User: The target is the type IV secretion protein Rhs from Nocardiopsis, possibly just one domain of it: MDGDRPYWGFLATAEDGGRTRVRSVLDGREEGPVWGSESSGELVLQGMLHHAYDQVGPWHEWDGTDHLLSETSYDALGNRITDRRLDDAGNVAHEERYDPVRLWRAPDTGEDRPAPWLWF

The starting design is a 92-residue minibinder: PKAEVRAAVRELKSLVKNSDDPAEIAAAASVLIAALEALVPSLEPVDRDTLEQLIPHMRHLHRPGARSGFTRSERRKLRKAANFTEARFLPN

Predicted structure:
């Protein structure tokens, strides 16, 4: 913790191509909403981060003109479930589904736990 | 088998850092997965169980998104899996 209080708020960073990414920070860790915009201010990215599992829940990309390009969904543990690309009419043009990923089962106790490799 | 795993770890870590080509990253991850599969029979039961759980996770993770390839977060997860492999199964 920095001083007696961890950082809590939003972190805006400039990215390649004139984009801006805003990330939520909780207890000094990236946690919560993420969005990105073009230099013009148009939304191009929206999603959610979890401090241990990274991308969780629904994630959306736009082309900068309010047309949705892709939807990706992640489970609560950060694993891809579906990946969709949309056409100009907003219909699903392509979709991939990913096999479910199970929780890590501790060999000694049989308990379901977050996977140990996530912290390396 | 450990030599193959060590080489595959090194290559995957290099590519997730340095490559913009999802096919290269996916191929390097596939090589590591295969090397891990070959290592499994030689391991003690706890380590074998750990790898048997890691391998399906890596098979899932090594598939790039159709539009986005590998995100920064996915590259980080692949690097973490490689780091874990190195620390757990390839100690110096």
């Amino acid at each position: 913790m920095d001083g007696d209080r961890p950082y809590w708020g939003f972190l805006a960073t400039a990215e390649d191509g004139g984009r801006t990414r805003v990330r939520s920070v909780l207890d000094g860790r990236e946690e919560g909403p993420v969005w990105g915009s073009e230099s013009s201010g148009e939304l191009v990215l929206q999603g959610m981060l979890h401090h241990a599992y990274d991308q969780v829940g629904p994630w959306h990309e736009w082309d900068g003109t309010d047309h949705l390009l892709s939807e990706t969904s992640y489970d609560a543990l950060g694993n891809r479930i579906t990946d969709r690309r949309l056409d100009d009419a907003g219909n699903v043009a392509h979709e991939e589904r990913y096999d479910p990923v199970r929780l890590w089962r501790a060999p000694d106790t049989g308990e379901d736990r977050p996977a140990p490799w996530l912290w390396f | 088998p450990k030599a193959e795993v060590r080489a595959a770890v090194r290559e995957l870590k290099s590519l997730v850092k340095n490559s913009d080509d999802p096919a290269e990253i996916a191929a390097a991850a596939s090589v590591l997965i295969a090397a891990l599969e070959a290592l499994v029979p030689s391991l003690e039961p706890v380590d074998r169980d750990t790898l048997e759980q890691l391998i399906p996770h890596m098979r899932h993770l090594h598939r790039p998104g159709a539009r986005s390839g590998f995100t920064r977060s996915e590259r980080r997860k692949l690097r973490k899996a490689a780091n874990f492999t190195e620390a757990r199964f390839l100690p110096n």

Where do they meet?

Advisor: The binder's third and fourth helices lie against a surface that includes the target's aromatic Tyr98, Trp104, Trp117 and Phe120 and its charged Asp54, Arg80 and Glu96. All structures here are computed, and every binding outcome is a prediction from those models, not a measurement.

User: What does R72M do to the binder?

Advisor: It is predicted to impair binding. Arg72, in helix 4, sits near the target's like-charged Arg23, but methionine finds no steady partner, and binder Thr71 stops leaning on target Gln55. Removing a possible repulsion is evidently not enough.

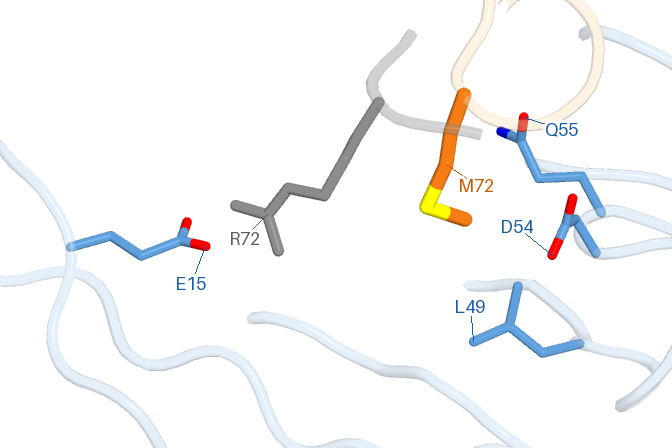
R72M near target Glu15, Leu49, Asp54 and Gln55, with the old side chain gray, the new one orange and target residues blue. Here and below, any dashes link polar atoms that lie close in one sampled model; the text goes by what most predictions agree on, which may be fewer bonds.

User: And P64A, in helix 3?

Advisor: Predicted binding improves. Proline's backbone hydrogen-bonds to target Tyr98, whereas alanine nestles against Tyr98 and Arg80. Binder Ser68 gains hydrogen bonds to target Asp83 and Tyr98, though binder His57 and Asn83 lose contacts. Relieving proline's constraint may let the helix end settle. This becomes the best design so far.

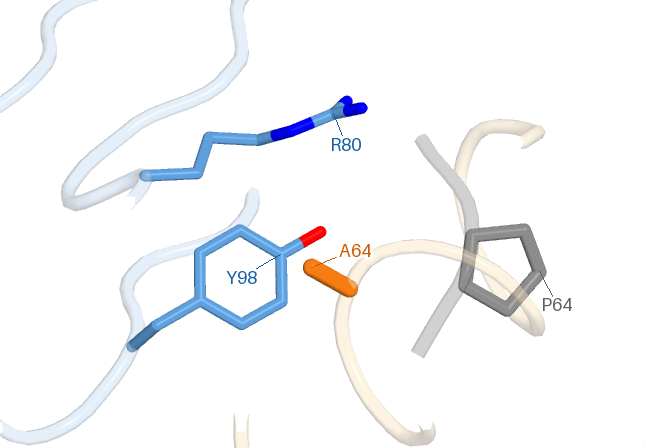
P64A by target Arg80 and Tyr98, with the old binder laid onto the new pose.

User: How does Q53D fare on that background?

Advisor: It scores far below it. Gln53, in helix 3, rests on target Trp104 and hydrogen-bonds to the backbone of Arg105. With aspartate the binder cannot be placed reliably; a shorter, charged side chain probably serves neither role.

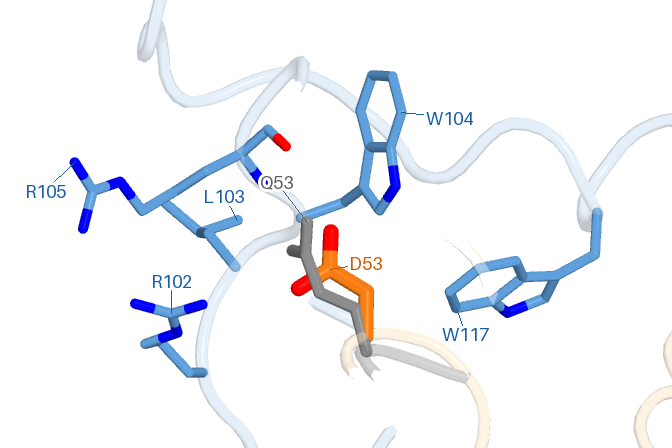
Q53D laid onto the earlier pose, near target Trp104 and Arg105.

User: What about H57M+K77Y?

Advisor: Predicted binding is much weaker, with no dependable pose. His57 in helix 3 touches target Val101 and Trp117, while Lys77 in helix 4 hydrogen-bonds to the backbone of target Tyr53 and Gly78. Tyrosine probably cannot mimic lysine's flexible reach, but either substitution could be responsible.

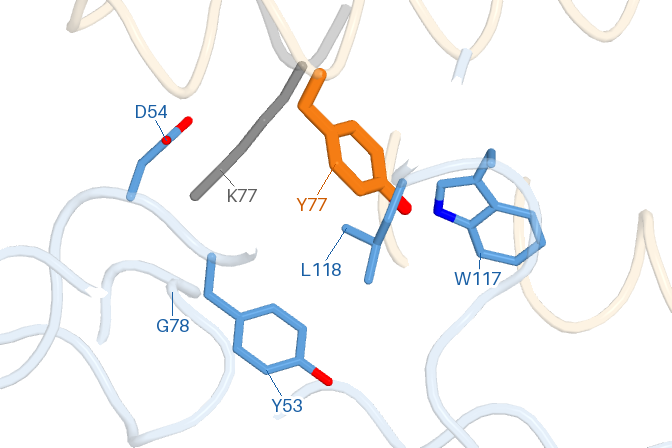
K77Y laid onto the earlier pose, near target Tyr53, Asp54 and Gly78.

User: And V40A+R67K?

Advisor: The pair is predicted to stabilize the complex. Position 40, in helix 2, has no steady target contact either way. Lys67, in helix 3, keeps arginine's salt bridge to target Glu96 and also lies against that side chain. The fit may be closer, though neither substitution is isolated. Both are carried forward.

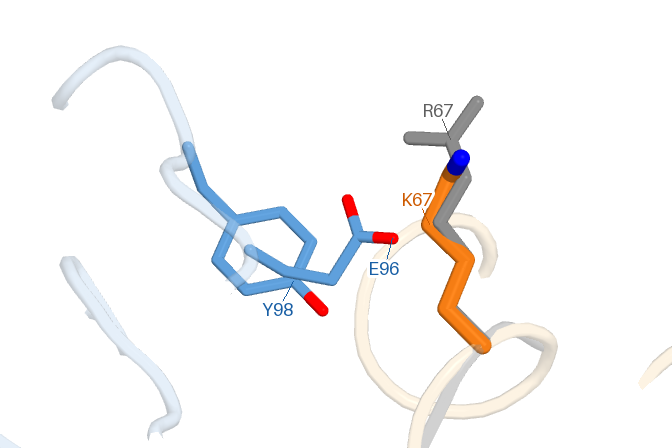
R67K beside target Glu96 and Tyr98.

User: What happens with L54V?

Advisor: Predicted binding is reduced. Leu54, in helix 3, contacts target Trp117; valine touches both Trp117 and Trp104, but binder His60 loses target Asn79. The contacts give no clear explanation, though valine generally suits helices less well. Leucine stays.

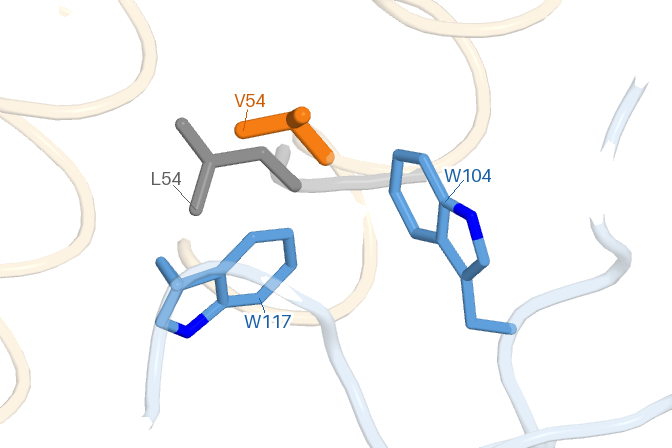
L54V with target Trp104 and Trp117.

User: What about E74D, in helix 4?

Advisor: It is predicted to impair binding severely. Glu74 forms a salt bridge with target Arg80, and the aspartate design has no trustworthy pose. Since the charge is the same, side-chain reach may be what matters.

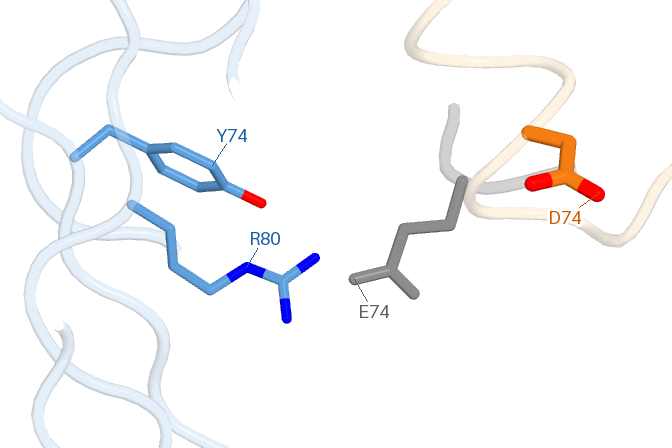
E74D near target Tyr74 and Arg80.

User: And K77F+N83D, in the same helix?

Advisor: This design scores far below the best so far. Phenylalanine touches target Trp117, giving up lysine's contact with Asp54 and its hydrogen bonds to Tyr53 and Gly78. Binder residue 83 touches target Phe120 as either asparagine or aspartate. The lost backbone bonds are a plausible cause, but the two effects are mixed.

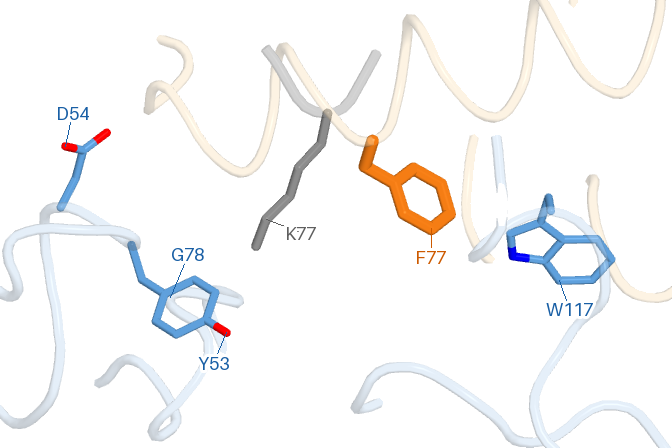
K77F among target Tyr53, Asp54, Gly78 and Trp117.

User: What does N83D do alone?

Advisor: Predicted binding is weaker, though less so than with the pair, suggesting K77F adds its own penalty. Aspartate still touches target Phe120, but binder Val46, Thr71 and Lys80 lose contacts. Phe120 ends the modeled chain, so its terminal carboxylate might repel an acid.

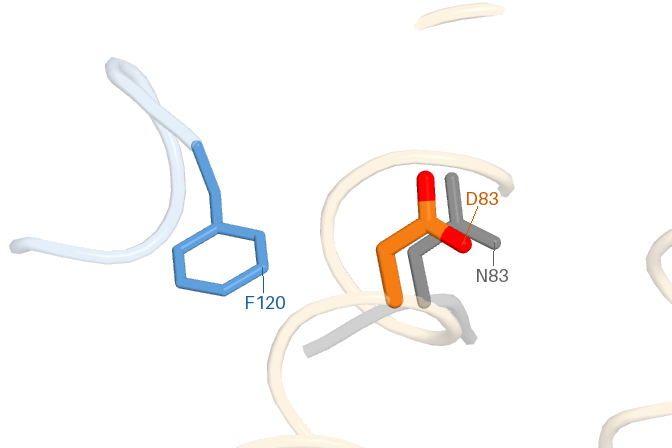
N83D beside target Phe120.

User: How about H60Q+K67R?

Advisor: Together they are predicted to destabilize the complex greatly. In helix 3, Gln60 keeps histidine's hydrogen bond to the backbone of target Arg80 but loses its close fit against Asn79, Arg80 and Val101. Arg67 still pairs with Glu96. Losing the ring may be costly, although reverting position 67 could contribute.

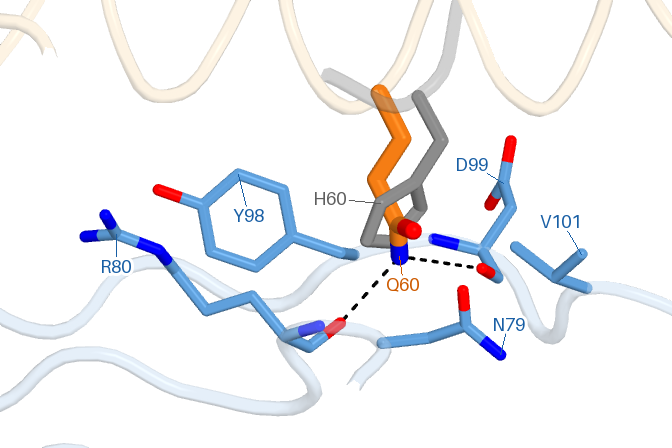
H60Q among target Asn79, Arg80, Tyr98 and Val101.

User: And A64M+R76L?

Advisor: Predicted binding drops sharply, and the binder's placement becomes uncertain. Methionine may crowd the spot Ala64 occupies against target Arg80 and Tyr98, while leucine cannot make the salt bridge from helix 4's Arg76 to target Asp54. Either could explain it.

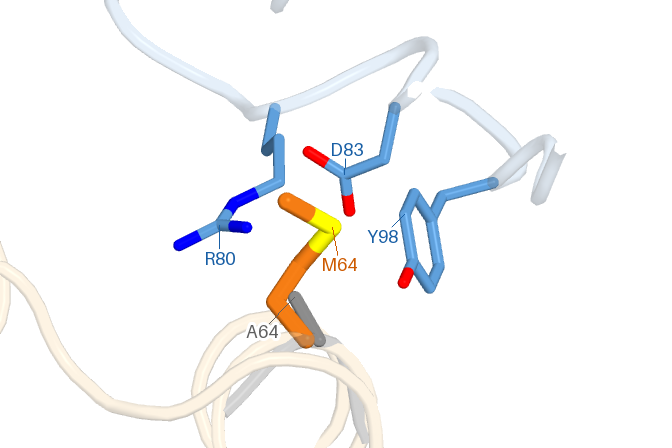
A64M laid onto the earlier pose, near target Arg80, Asp83 and Tyr98.

User: What does H57Y do?

Advisor: It is predicted to improve binding. Histidine touches target Val101 and Trp117; tyrosine contacts only Trp117, and its larger ring may suit that indole better. Binder Asn83 also gains a hydrogen bond to the backbone of Phe120. This is now the best design so far.

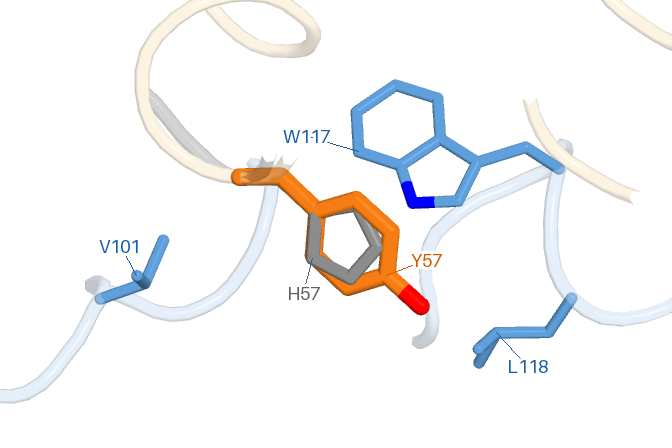
H57Y with target Val101, Trp117 and Leu118.

User: And E74Y+R76H?

Advisor: Predicted binding is reduced. The salt bridges to target Arg80 and Asp54 both disappear, and His76 has no steady partner. Binder Tyr74 still lies against Arg80 and hydrogen-bonds to its backbone, which may explain why the drop is milder than with the short aspartate.

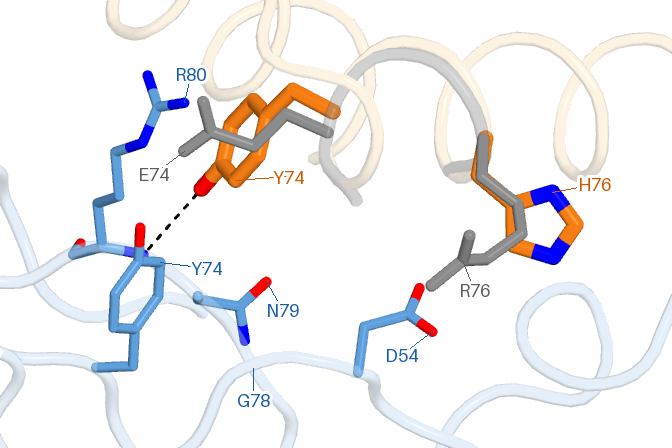
E74Y+R76H near target Asp54, Asn79 and Arg80.

User: What about L54Y+K67P?

Advisor: It scores far below the best design so far and yields no reliable pose. Tyrosine may be too bulky for leucine's place against target Trp117, while proline cannot pair with Glu96 and may distort helix 3. Their contributions cannot be separated.

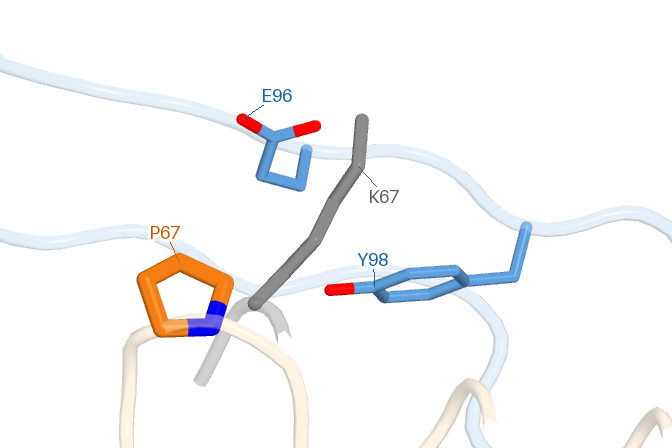
K67P laid onto the earlier pose, near target Glu96 and Tyr98.

User: How does D49Y+Y57W compare?

Advisor: The pair is predicted to impair binding. In helix 3, Tyr49 keeps aspartate's contact with target Pro107 and adds Trp104 and a hydrogen bond to the Arg105 backbone. Trp57 reaches Val101 as well as Trp117. These added contacts do not explain the decline.

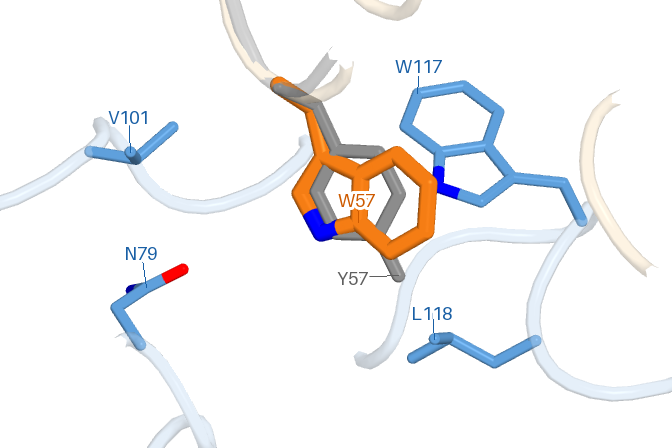
Y57W among target Asn79, Val101, Trp117 and Leu118.

User: And R63N+N83R?

Advisor: Predicted binding is essentially unchanged. In helix 3, Asn63 only grazes the target Tyr98 that arginine rested on. Arg83 keeps the hydrogen bond to Phe120's backbone and also lies against that residue. A loss and a gain may cancel, or both may be minor. Neither is kept.

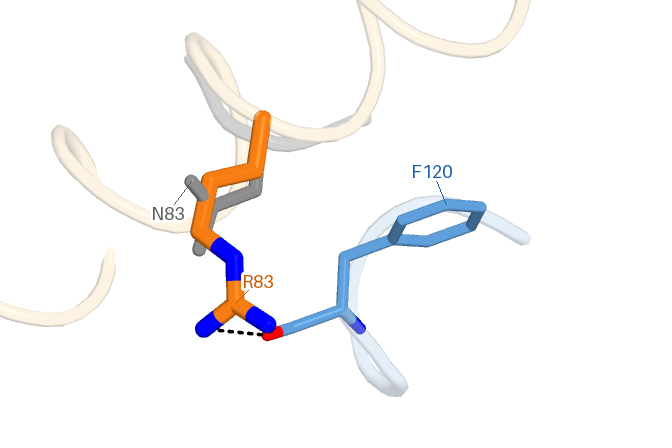
N83R beside target Phe120.

User: What does R76K do?

Advisor: It scores about level with the best design so far. Lysine preserves the salt bridge to target Asp54, although binder Lys77 loses its contact there. Either positive side chain seems to serve, and arginine stays.

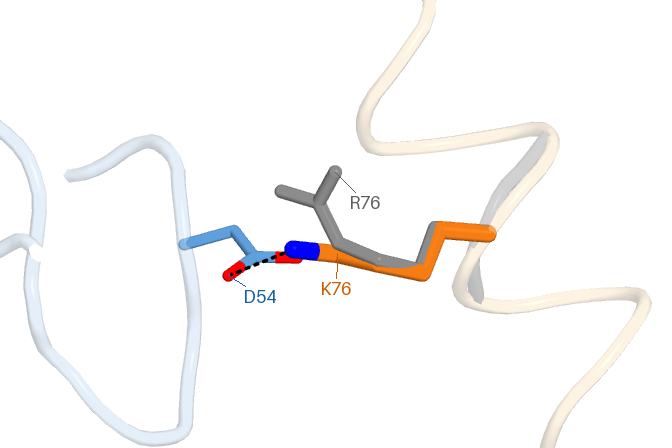
R76K beside target Asp54.

User: And E74K?

Advisor: It is predicted to destabilize the complex severely, leaving no credible pose. Lysine replaces the acid that pairs with target Arg80, so attraction probably turns into repulsion.

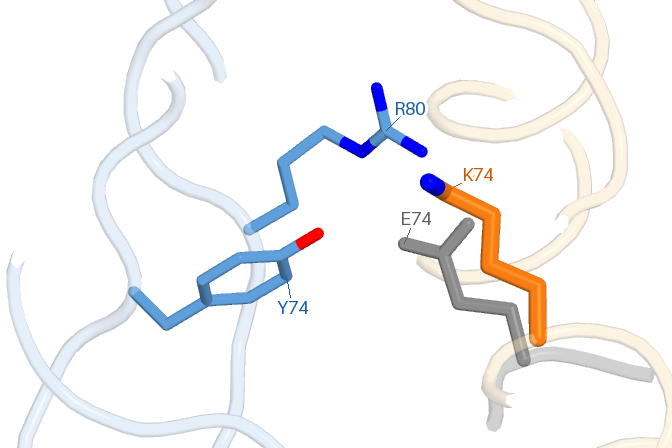
E74K laid onto the earlier pose, near target Tyr74 and Arg80.

User: What about Y57R?

Advisor: Predicted binding is far weaker. Arginine retains target Trp117, adds Val101 and Trp104, and hydrogen-bonds to the backbone of Arg102 and Leu103. The contacts do not account for the loss, but burying a charge among these largely nonpolar residues may be expensive.

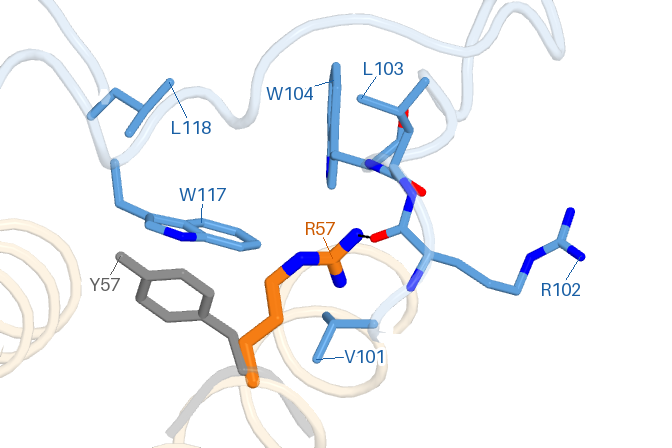
Y57R among target Val101, Arg102, Leu103, Trp104 and Trp117.

User: Which design is best overall?

Advisor: The one carrying V40A+H57Y+P64A+R67K, which scores far above the start and has a confidently predicted interface: PKAEVRAAVRELKSLVKNSDDPAEIAAAASVLIAALEALAPSLEPVDRDTLEQLIPYMRHLHRAGAKSGFTRSERRKLRKAANFTEARFLPN

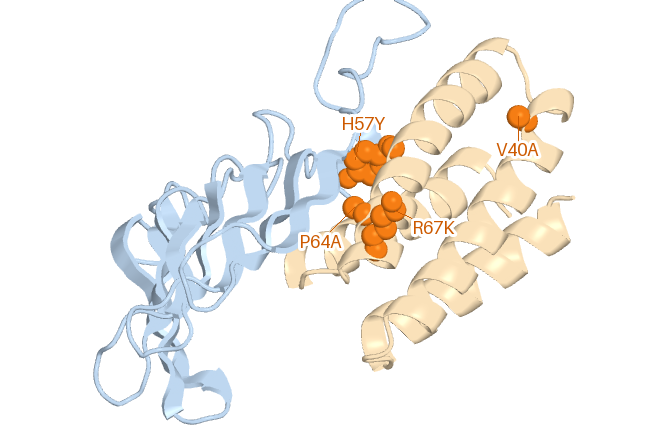
The final complex, with the target pale blue, the binder pale orange and the changed side chains as orange spheres.

User: So what does this target want from a binder?

Advisor: Along binder helix 3, the predictions favor glutamine at 53 for target Trp104 and the Arg105 backbone, and leucine at 54 and tyrosine at 57 against Trp117. They favor alanine over proline at 64, beside Arg80 and Tyr98. Histidine at 60, against Asn79, Arg80 and Val101, and lysine at 67, facing Glu96, also look preferable, though that evidence comes from paired substitutions.

Along helix 4, they favor keeping arginine at 72, glutamate at 74 for target Arg80, arginine or lysine at 76 for Asp54, and lysine at 77 for the Tyr53 and Gly78 backbone. Binder Asn83, Phe84 and Ala87 meet target Phe120, although the last two are never varied.

The predictions argue against aspartate at 53, 74 or 83, valine at 54, a positive charge at 57 or 74, and probably aromatic rings at 77. Extra contacts alone are a poor guide, since several designs gain them and still have weaker predicted binding.